Nanobody side chains at the surface of a Lysobacter LprI domain

The target is a lysozyme inhibitor LprI N-terminal domain-containing protein from an unclassified Lysobacter, and the sequence used may be just one domain of it. The site is mostly helical, with leucines, isoleucines and aromatic rings set among acidic and basic side chains. The chemical problem is to cover the nonpolar surface with nanobody loops while leaving the charged groups access to water or a partner. All structures and effects described here are computed predictions, assessed at the binding interface, and none has been measured.

Target sequence: MLLPILLAAATCGLPPDSNLDSVIAFGNSTSYPLGMKTCKQLFPEHSDAYDAALKEWKAANVDKVKAGRGIIAEEGRRTGVDTIGMIRDNQIWLDERLRAAPKEQQTNSCNQLLKEIRGDGDGDPASGSNG

Starting nanobody (VHH): QVQLVESGGGLVQAGDSLRLSCAASGRFSSLSAMGWFRQAPGKERERVASIYKFFGMTDYADSVKGRFTISRDNAKRTLYLQMNTLKPEDTAVYYCAANLVMFRRYWGQGTQVTVSS

Backbone model:
Amino acid sequence: MLLPILLAAATCGLPPDSNLDSVIAFGNSTSYPLGMKTCKQLFPEHSDAYDAALKEWKAANVDKVKAGRGIIAEEGRRTGVDTIGMIRDNQIWLDERLRAAPKEQQTNSCNQLLKEIRGDGDGDPASGSNG
Amino acid sequence: QVQLVESGGGLVQAGDSLRLSCAASGRFSSLSAMGWFRQAPGKERERVASIYKFFGMTDYADSVKGRFTISRDNAKRTLYLQMNTLKPEDTAVYYCAANLVMFRRYWGQGTQVTVSS
Repeated sequence: MLLPILLAAATCGLPPDSNLDSVIAFGNSTSYPLGMKTCKQLFPEHSDAYDAALKEWKAANVDKVKAGRGIIAEEGRRTGVDTIGMIRDNQIWLDERLRAAPKEQQTNSCNQLLKEIRGDGDGDPASGSNG
Repeated sequence: QVQLVESGGGLVQAGDSLRLSCAASGRFSSLSAMGWFRQAPGKERERVASIYKFFGMTDYADSVKGRFTISRDNAKRTLYLQMNTLKPEDTAVYYCAANLVMFRRYWGQGTQVTVSS
């Protein structure tokens, strides 16, 4: 079983620079589709909303995702770590925990993910998670 | 850039409660995971608790399950560790940590927790 990266010995290696927005966008481009796939399985009645939000997010972030992919892939080649695979595996681990979670937590988590993808929290990390 | 500043440590008696805070600045919304680590004198740093932005999942070391609770207040950009039923073996420097994208980890400077018999 793969542990989340905060819990495991992770390679440190990303350059400190202004490209962090692109790296974040790439991470989201891997995590958001996987999380939405899980949410569609749990709440198929919301599938159209999930698909529409993801489509809009992808369209708005094409350049950042492309740049971020390059940074993450290059770090993987330099270090010998499967950096892209680690992002995917971490999200799969989280999805498995969500599928085993109580229904209320599943509902809240999928609602929160949809809000995040849509940008309804407006830029700053604050808001939206406390109800 | 992310900066983490812990507070709330101190000297307490066994059985007491204590709440640690970690104020985060910078890219808080982009922190995919946050957690608390601790290091007792002469021992390796160990993970205590983690909370994940995605789905709000939490995870705890076995030694603290049922006694400690991690939580995250996004509005205040603050991570908390509520520590109940403290024992002398909980004595350590407690560190806040956060991952940006899983590969960039930031650490706070640490806050001392001392639990006397």

Residues are numbered sequentially along each chain, without an antibody numbering scheme. Every swap is made in the binder and compared with the parent sequence, meaning the best design up to that point.

Design 1. M102P is predicted to improve binding. In CDR3, Met102 lies against target Ile5, Met86 and Ile87. Proline keeps the last two and trades Ile5 for Asn90. The pose shifts: binder Leu100 leaves target Leu20, and binder Arg104 and Arg105 lose their hydrogen bonds to the target backbone at Leu14 and Leu6. The contacts alone do not explain the gain, but proline's ring may restrain the loop while still offering a nonpolar face to the helix. This design becomes the parent sequence.

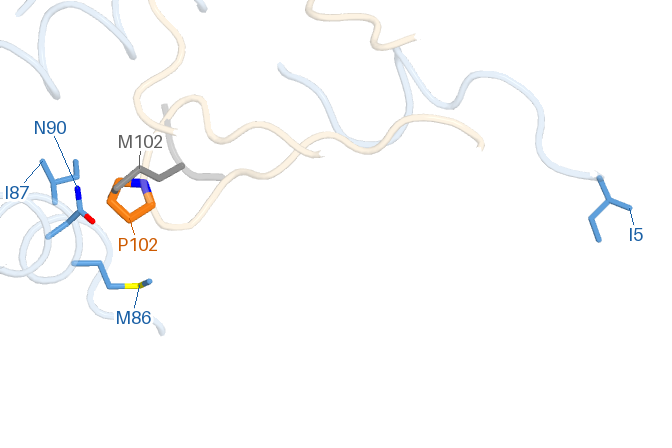
M102P beside target Ile5, Met86, Ile87 and Asn90, with the old side chain in gray, the new one in orange and target residues in blue. Dashes in these pictures mark polar contacts in a single prediction; the text counts only contacts that most of the models share.

Design 2. With F103L, the modelled interaction gets weaker. Phe103 in CDR3 spans target Ile72, Thr83, Met86 and Ile87, whereas leucine keeps only Thr83 and adds Leu14. In the altered pose, binder Pro102 loses target Asn90, while binder Leu100 and Arg104 pick up target Leu20 and Leu14, respectively. Leucine is hydrophobic too, but it appears too small to cover this patch as an aromatic ring does. Phe103 stays.

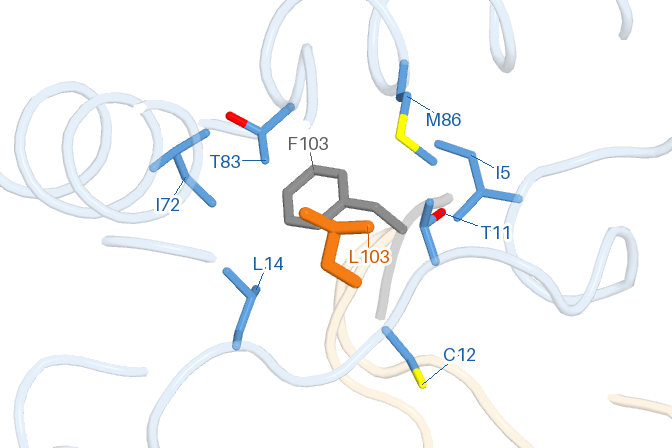
F103L among target Ile5, Thr11, Cys12, Leu14, Ile72, Thr83 and Met86.

Design 3. M57I scores far above the parent sequence. Met57 in CDR2 touches target Leu94, Arg97 and Leu98, and isoleucine exchanges Leu98 for Trp93. As the binder repositions, its Phe55 backbone gains a hydrogen bond to target Gln105 and its Leu100 returns to target Leu20, although its Thr58 loses a backbone hydrogen bond to target Arg97. A branched, less flexible side chain plausibly sits more firmly against Trp93 and Leu94, and the new pose may contribute as well. The parent sequence is now M102P+M57I.

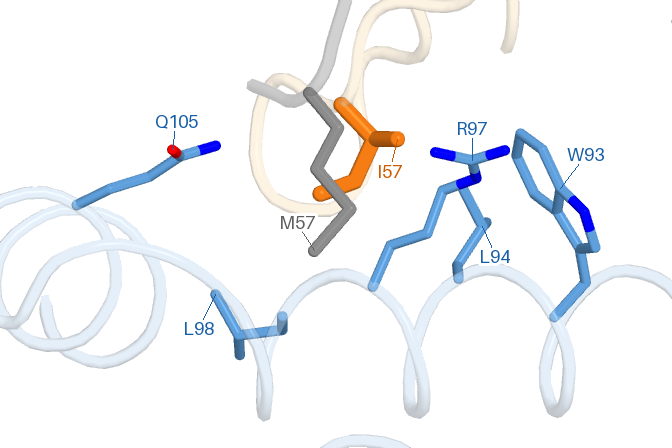
M57I with target Trp93, Leu94, Arg97, Leu98 and Gln105.

Design 4. F54W is predicted to be highly damaging. Phe54 in CDR2 nestles among target Ser31, Tyr32, Gly35, Gln91, Leu94 and Leu113. Tryptophan retains only Tyr32 and Leu113, and neighbouring binder Phe55 loses both its contact with target Asp95 and its hydrogen bond to target Gln105. A larger ring reaching less of the target suggests that the indole cannot settle into the available space. The swap is dropped.

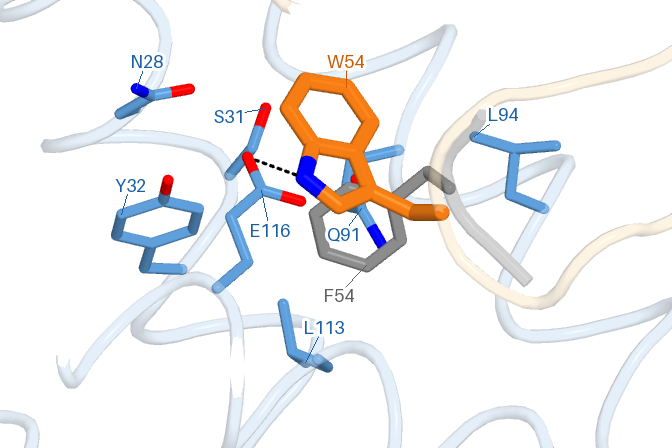
F54W with target Asn28, Ser31, Tyr32, Gln91, Leu94, Leu113 and Glu116.

Design 5. S30D leaves predicted binding unchanged. Ser30 in CDR1 has no consistent contact in this parent sequence, and aspartate rests against target Ile24. An isoleucine offers a carboxylate neither a hydrogen bond nor an opposite charge, which may be why the added contact brings no benefit. Serine is kept.

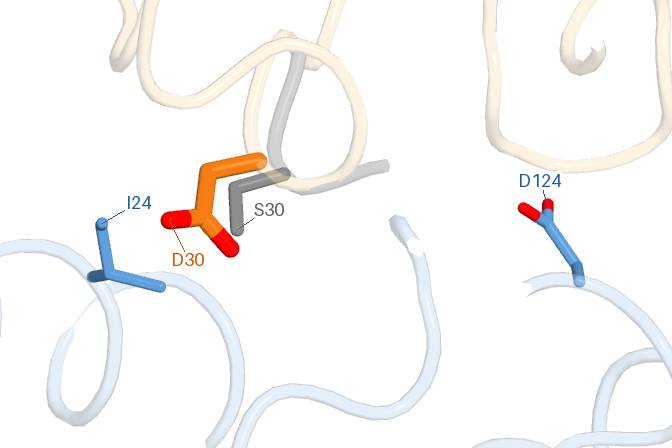
S30D near target Ile24 and Asp124.

Design 6. F54I is predicted to be advantageous. Isoleucine holds on to target Tyr32, Gln91 and Leu113 but gives up the phenylalanine's contacts with Ser31, Gly35 and Leu94. The pose adjusts, bringing binder Phe55 onto target Cys39 and binder Lys53 against target Glu116, while binder Arg27 forms a hydrogen bond to the backbone of target Asp17. The bond from Phe55 to target Gln105 is lost. Taken with the tryptophan result, this suggests that room at position 54 is limited and that a compact hydrophobe lets its neighbours seat better. The parent sequence becomes M102P+M57I+F54I.

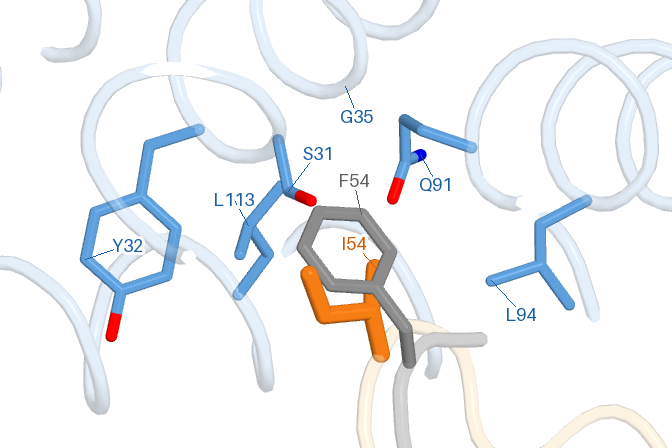
F54I among target Ser31, Tyr32, Gly35, Gln91, Leu94 and Leu113.

Design 7. F103W is predicted to be tolerated, scoring level with the parent sequence. With some movement of the binder, tryptophan preserves the phenylalanine's contacts with target Ile72, Glu75, Thr83, Met86 and Ile87, and adds Val81 and a hydrogen bond to Glu75. This patch seems to accept either aromatic ring, though it is less well served by leucine. The new bond may only offset the cost of taking water away from the glutamate. Phe103 remains.

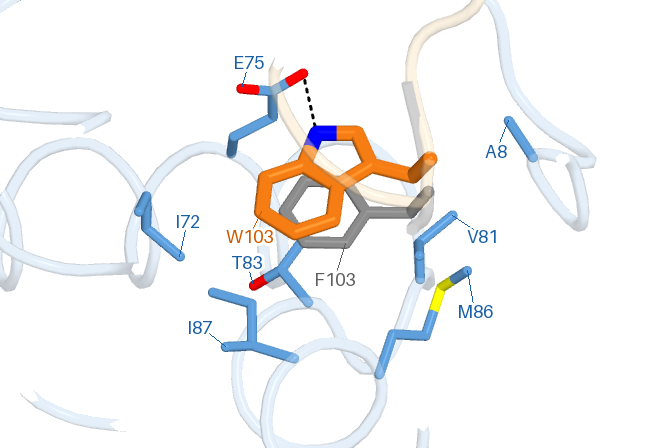
F103W with target Ala8, Ile72, Glu75, Val81, Thr83, Met86 and Ile87.

Design 8. Y52L is predicted to impair binding severely. Tyr52 in CDR2 lies against target Trp93 and Leu94. With leucine, the complex cannot be modelled reliably, so there are no new contacts to interpret. The broad tyrosine ring may help locate the loop on this helix in a way that a shorter aliphatic group cannot. The parent sequence keeps its tyrosine.

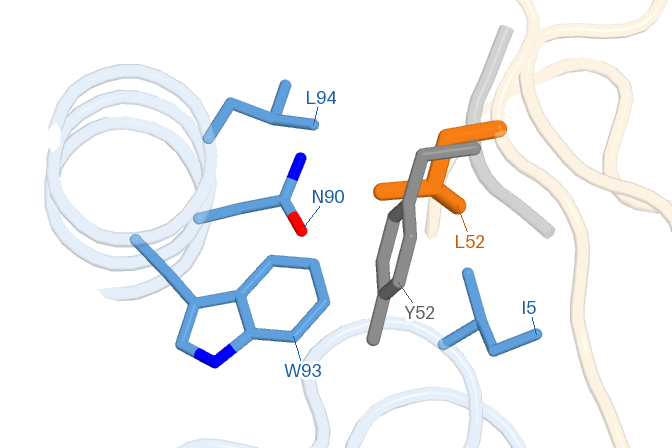
Y52L beside target Ile5, Asn90, Trp93 and Leu94.

Design 9. Predicted binding is reduced by F55S. Phe55 in CDR2 reaches target Gly35, Cys39, Leu94, Asp95, Leu98, Ser109 and Leu113, and its backbone hydrogen-bonds to Ser109. Serine makes only a backbone hydrogen bond, to target Gln105. The binder slides, so that its Ile54 moves from target Tyr32 and Gln91 to Gln112 and Glu116, and its Lys53 stops packing against that glutamate. A small polar side chain probably leaves this largely nonpolar pocket unfilled and the loop less well anchored. The swap is not kept.

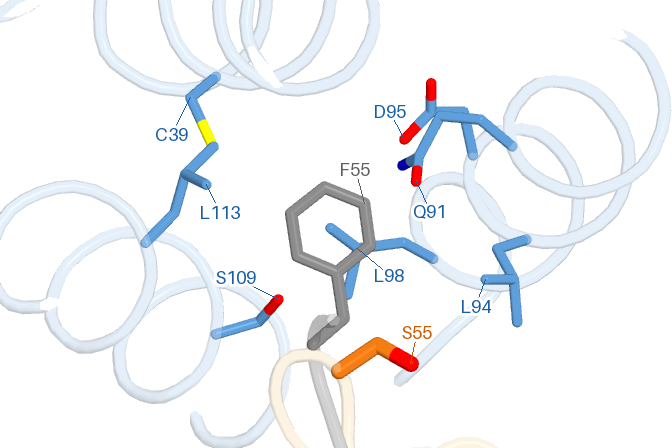
F55S with target Cys39, Gln91, Leu94, Asp95, Leu98, Ser109 and Leu113.

Design 10. S29D makes no appreciable difference to the modelled interaction. Ser29 in CDR1 only grazes target Asp124, and aspartate has no lasting contact in a shifted pose. Two carboxylates would tend to stay apart, but there is apparently little to lose at this edge of the interface. The parent sequence stands.

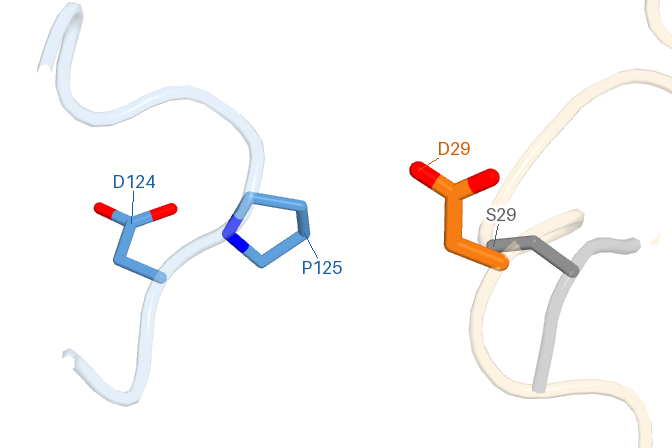
S29D near target Asp124 and Pro125.

Design 11. S29R is predicted to be tolerated, with no clear gain. In place of serine's glancing contact, arginine lies against target Asp122 and forms a salt bridge with it, while its backbone hydrogen-bonds to target Asp124. These partners belong to the glycine-rich tail, which is probably mobile and well hydrated. That would explain why neither charge at position 29 matters much. Ser29 is retained.

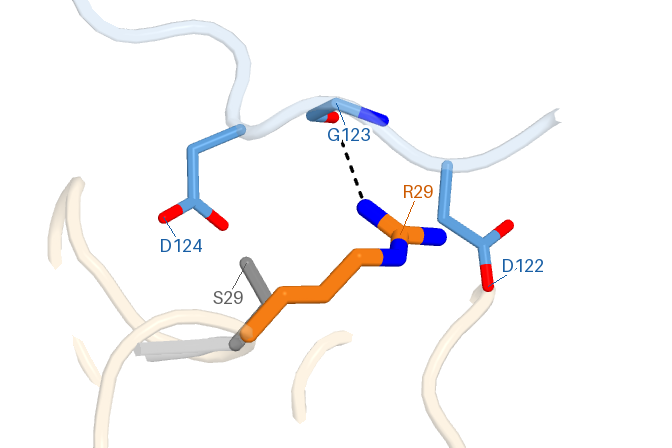
S29R with target Asp122, Gly123 and Asp124.

Design 12. T58Y scores below the parent sequence. The backbone of Thr58 in CDR2 is again hydrogen-bonded to target Arg97 in the current parent, whereas tyrosine makes only marginal contact with that residue. The pose changes, separating binder Phe55 from target Cys39 and binder Ile57 from target Trp93. Because the lost bond involves the main chain, the effect is probably indirect, with the bulky ring disturbing the placement of the loop. Threonine stays.

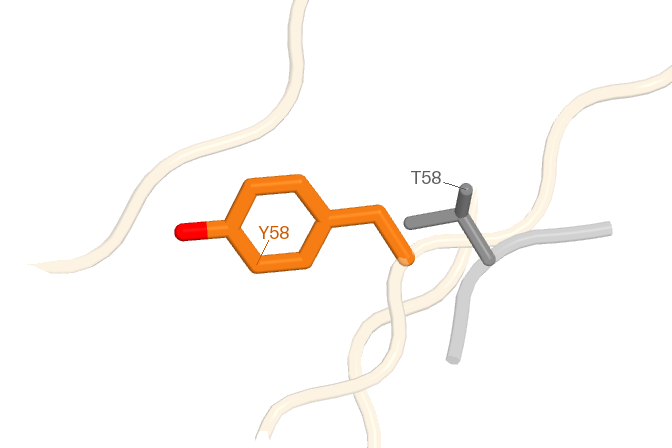
T58Y, with no target residue close enough to be drawn.

Design 13. With I51G, predicted binding is unchanged. Neither isoleucine nor glycine at this CDR2 position makes a persistent contact with the target, so removing the side chain appears to cost the interface nothing. An isoleucine here usually points into the nanobody core, however, and an interface prediction says little about the stability of the fold. The swap is not adopted.

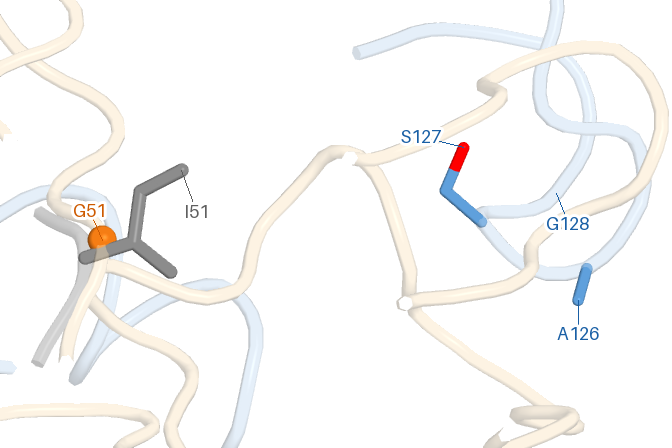
I51G with target Ala126, Ser127 and Gly128.

Design 14. I51T is predicted to be neutral. The pose moves, but threonine, like isoleucine, finds no regular partner on the target. Together with the glycine result, this suggests that the side chain at position 51 plays little direct part in recognition. Ile51 is kept.

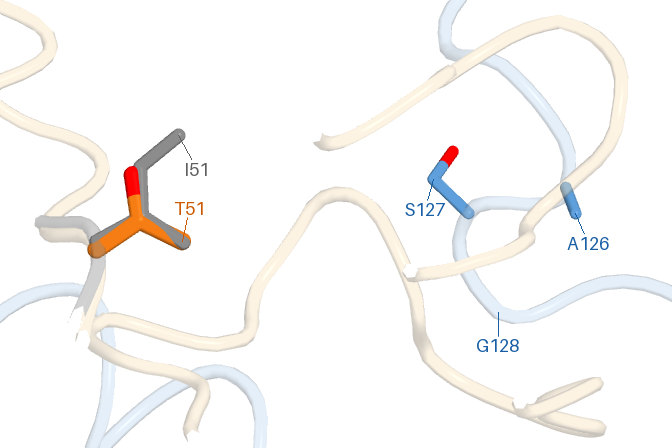
I51T with target Ala126, Ser127 and Gly128.

Design 15. The modelled interaction gets weaker with Y52K. Lysine keeps the tyrosine's contact with target Leu94 and forms a hydrogen bond to target Asn90, but it loses Trp93. Binder Ile54 also gains contact with target Leu94. The lysine's long chain may replace part of the ring's nonpolar surface, yet both lysine and leucine fall short of tyrosine, pointing to a need for a flat aromatic face beside Trp93. Tyr52 is retained.

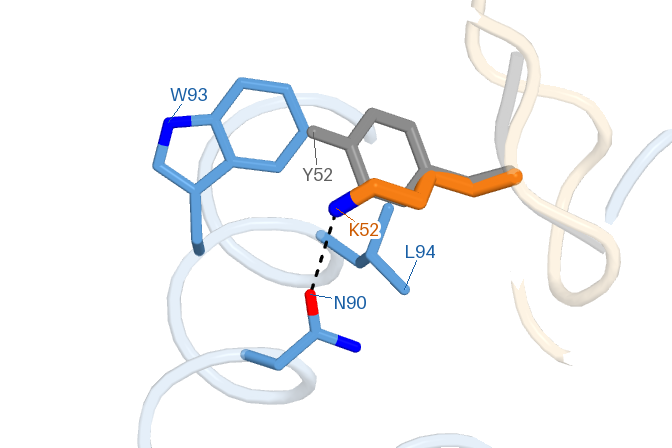
Y52K beside target Asn90, Trp93 and Leu94.

The best design overall is design 6, carrying M102P+M57I+F54I. It scores far above the starting nanobody, and its interface is predicted with confidence.

Final sequence: QVQLVESGGGLVQAGDSLRLSCAASGRFSSLSAMGWFRQAPGKERERVASIYKIFGITDYADSVKGRFTISRDNAKRTLYLQMNTLKPEDTAVYYCAANLVPFRRYWGQGTQVTVSS

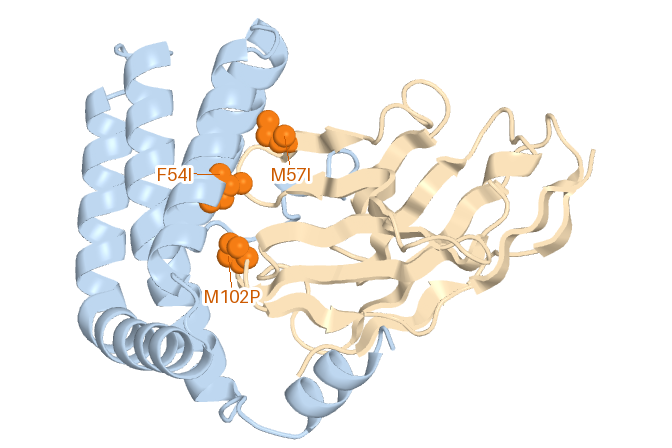
The whole final complex, with the target in pale blue, the binder in pale orange and the side chains that differ from the start as orange spheres.

For this target, the predictions favor a binder that covers two largely nonpolar patches with side chains of well-matched shape. In CDR2, they favor tyrosine at 52 and isoleucine at 57 against target Trp93 and Leu94, a compact isoleucine at 54 by target Tyr32 and Leu113, and phenylalanine at 55 in the pocket lined by target Cys39, Leu94 and Leu98. Threonine at 58 preserves a backbone bond to target Arg97. In CDR3, they favor proline at 102 and an aromatic ring at 103, either phenylalanine or tryptophan, over target Met86 and Ile87.

Around these patches, the final model pairs binder Arg27, Lys53, Asp59 and Arg104 with target Asp21, Glu116, Arg97 and Glu75, respectively, although Arg104 also lies near the like charge of target Arg78. None of these binder positions was varied, so their value is untested. The swaps tried at 29, 30 and 51 offer no predicted gain, even when they add a salt bridge. The predictions argue against extra bulk at 54 or 58, and against replacing the rings at 52, 55 or 103 with the smaller or polar side chains tried here.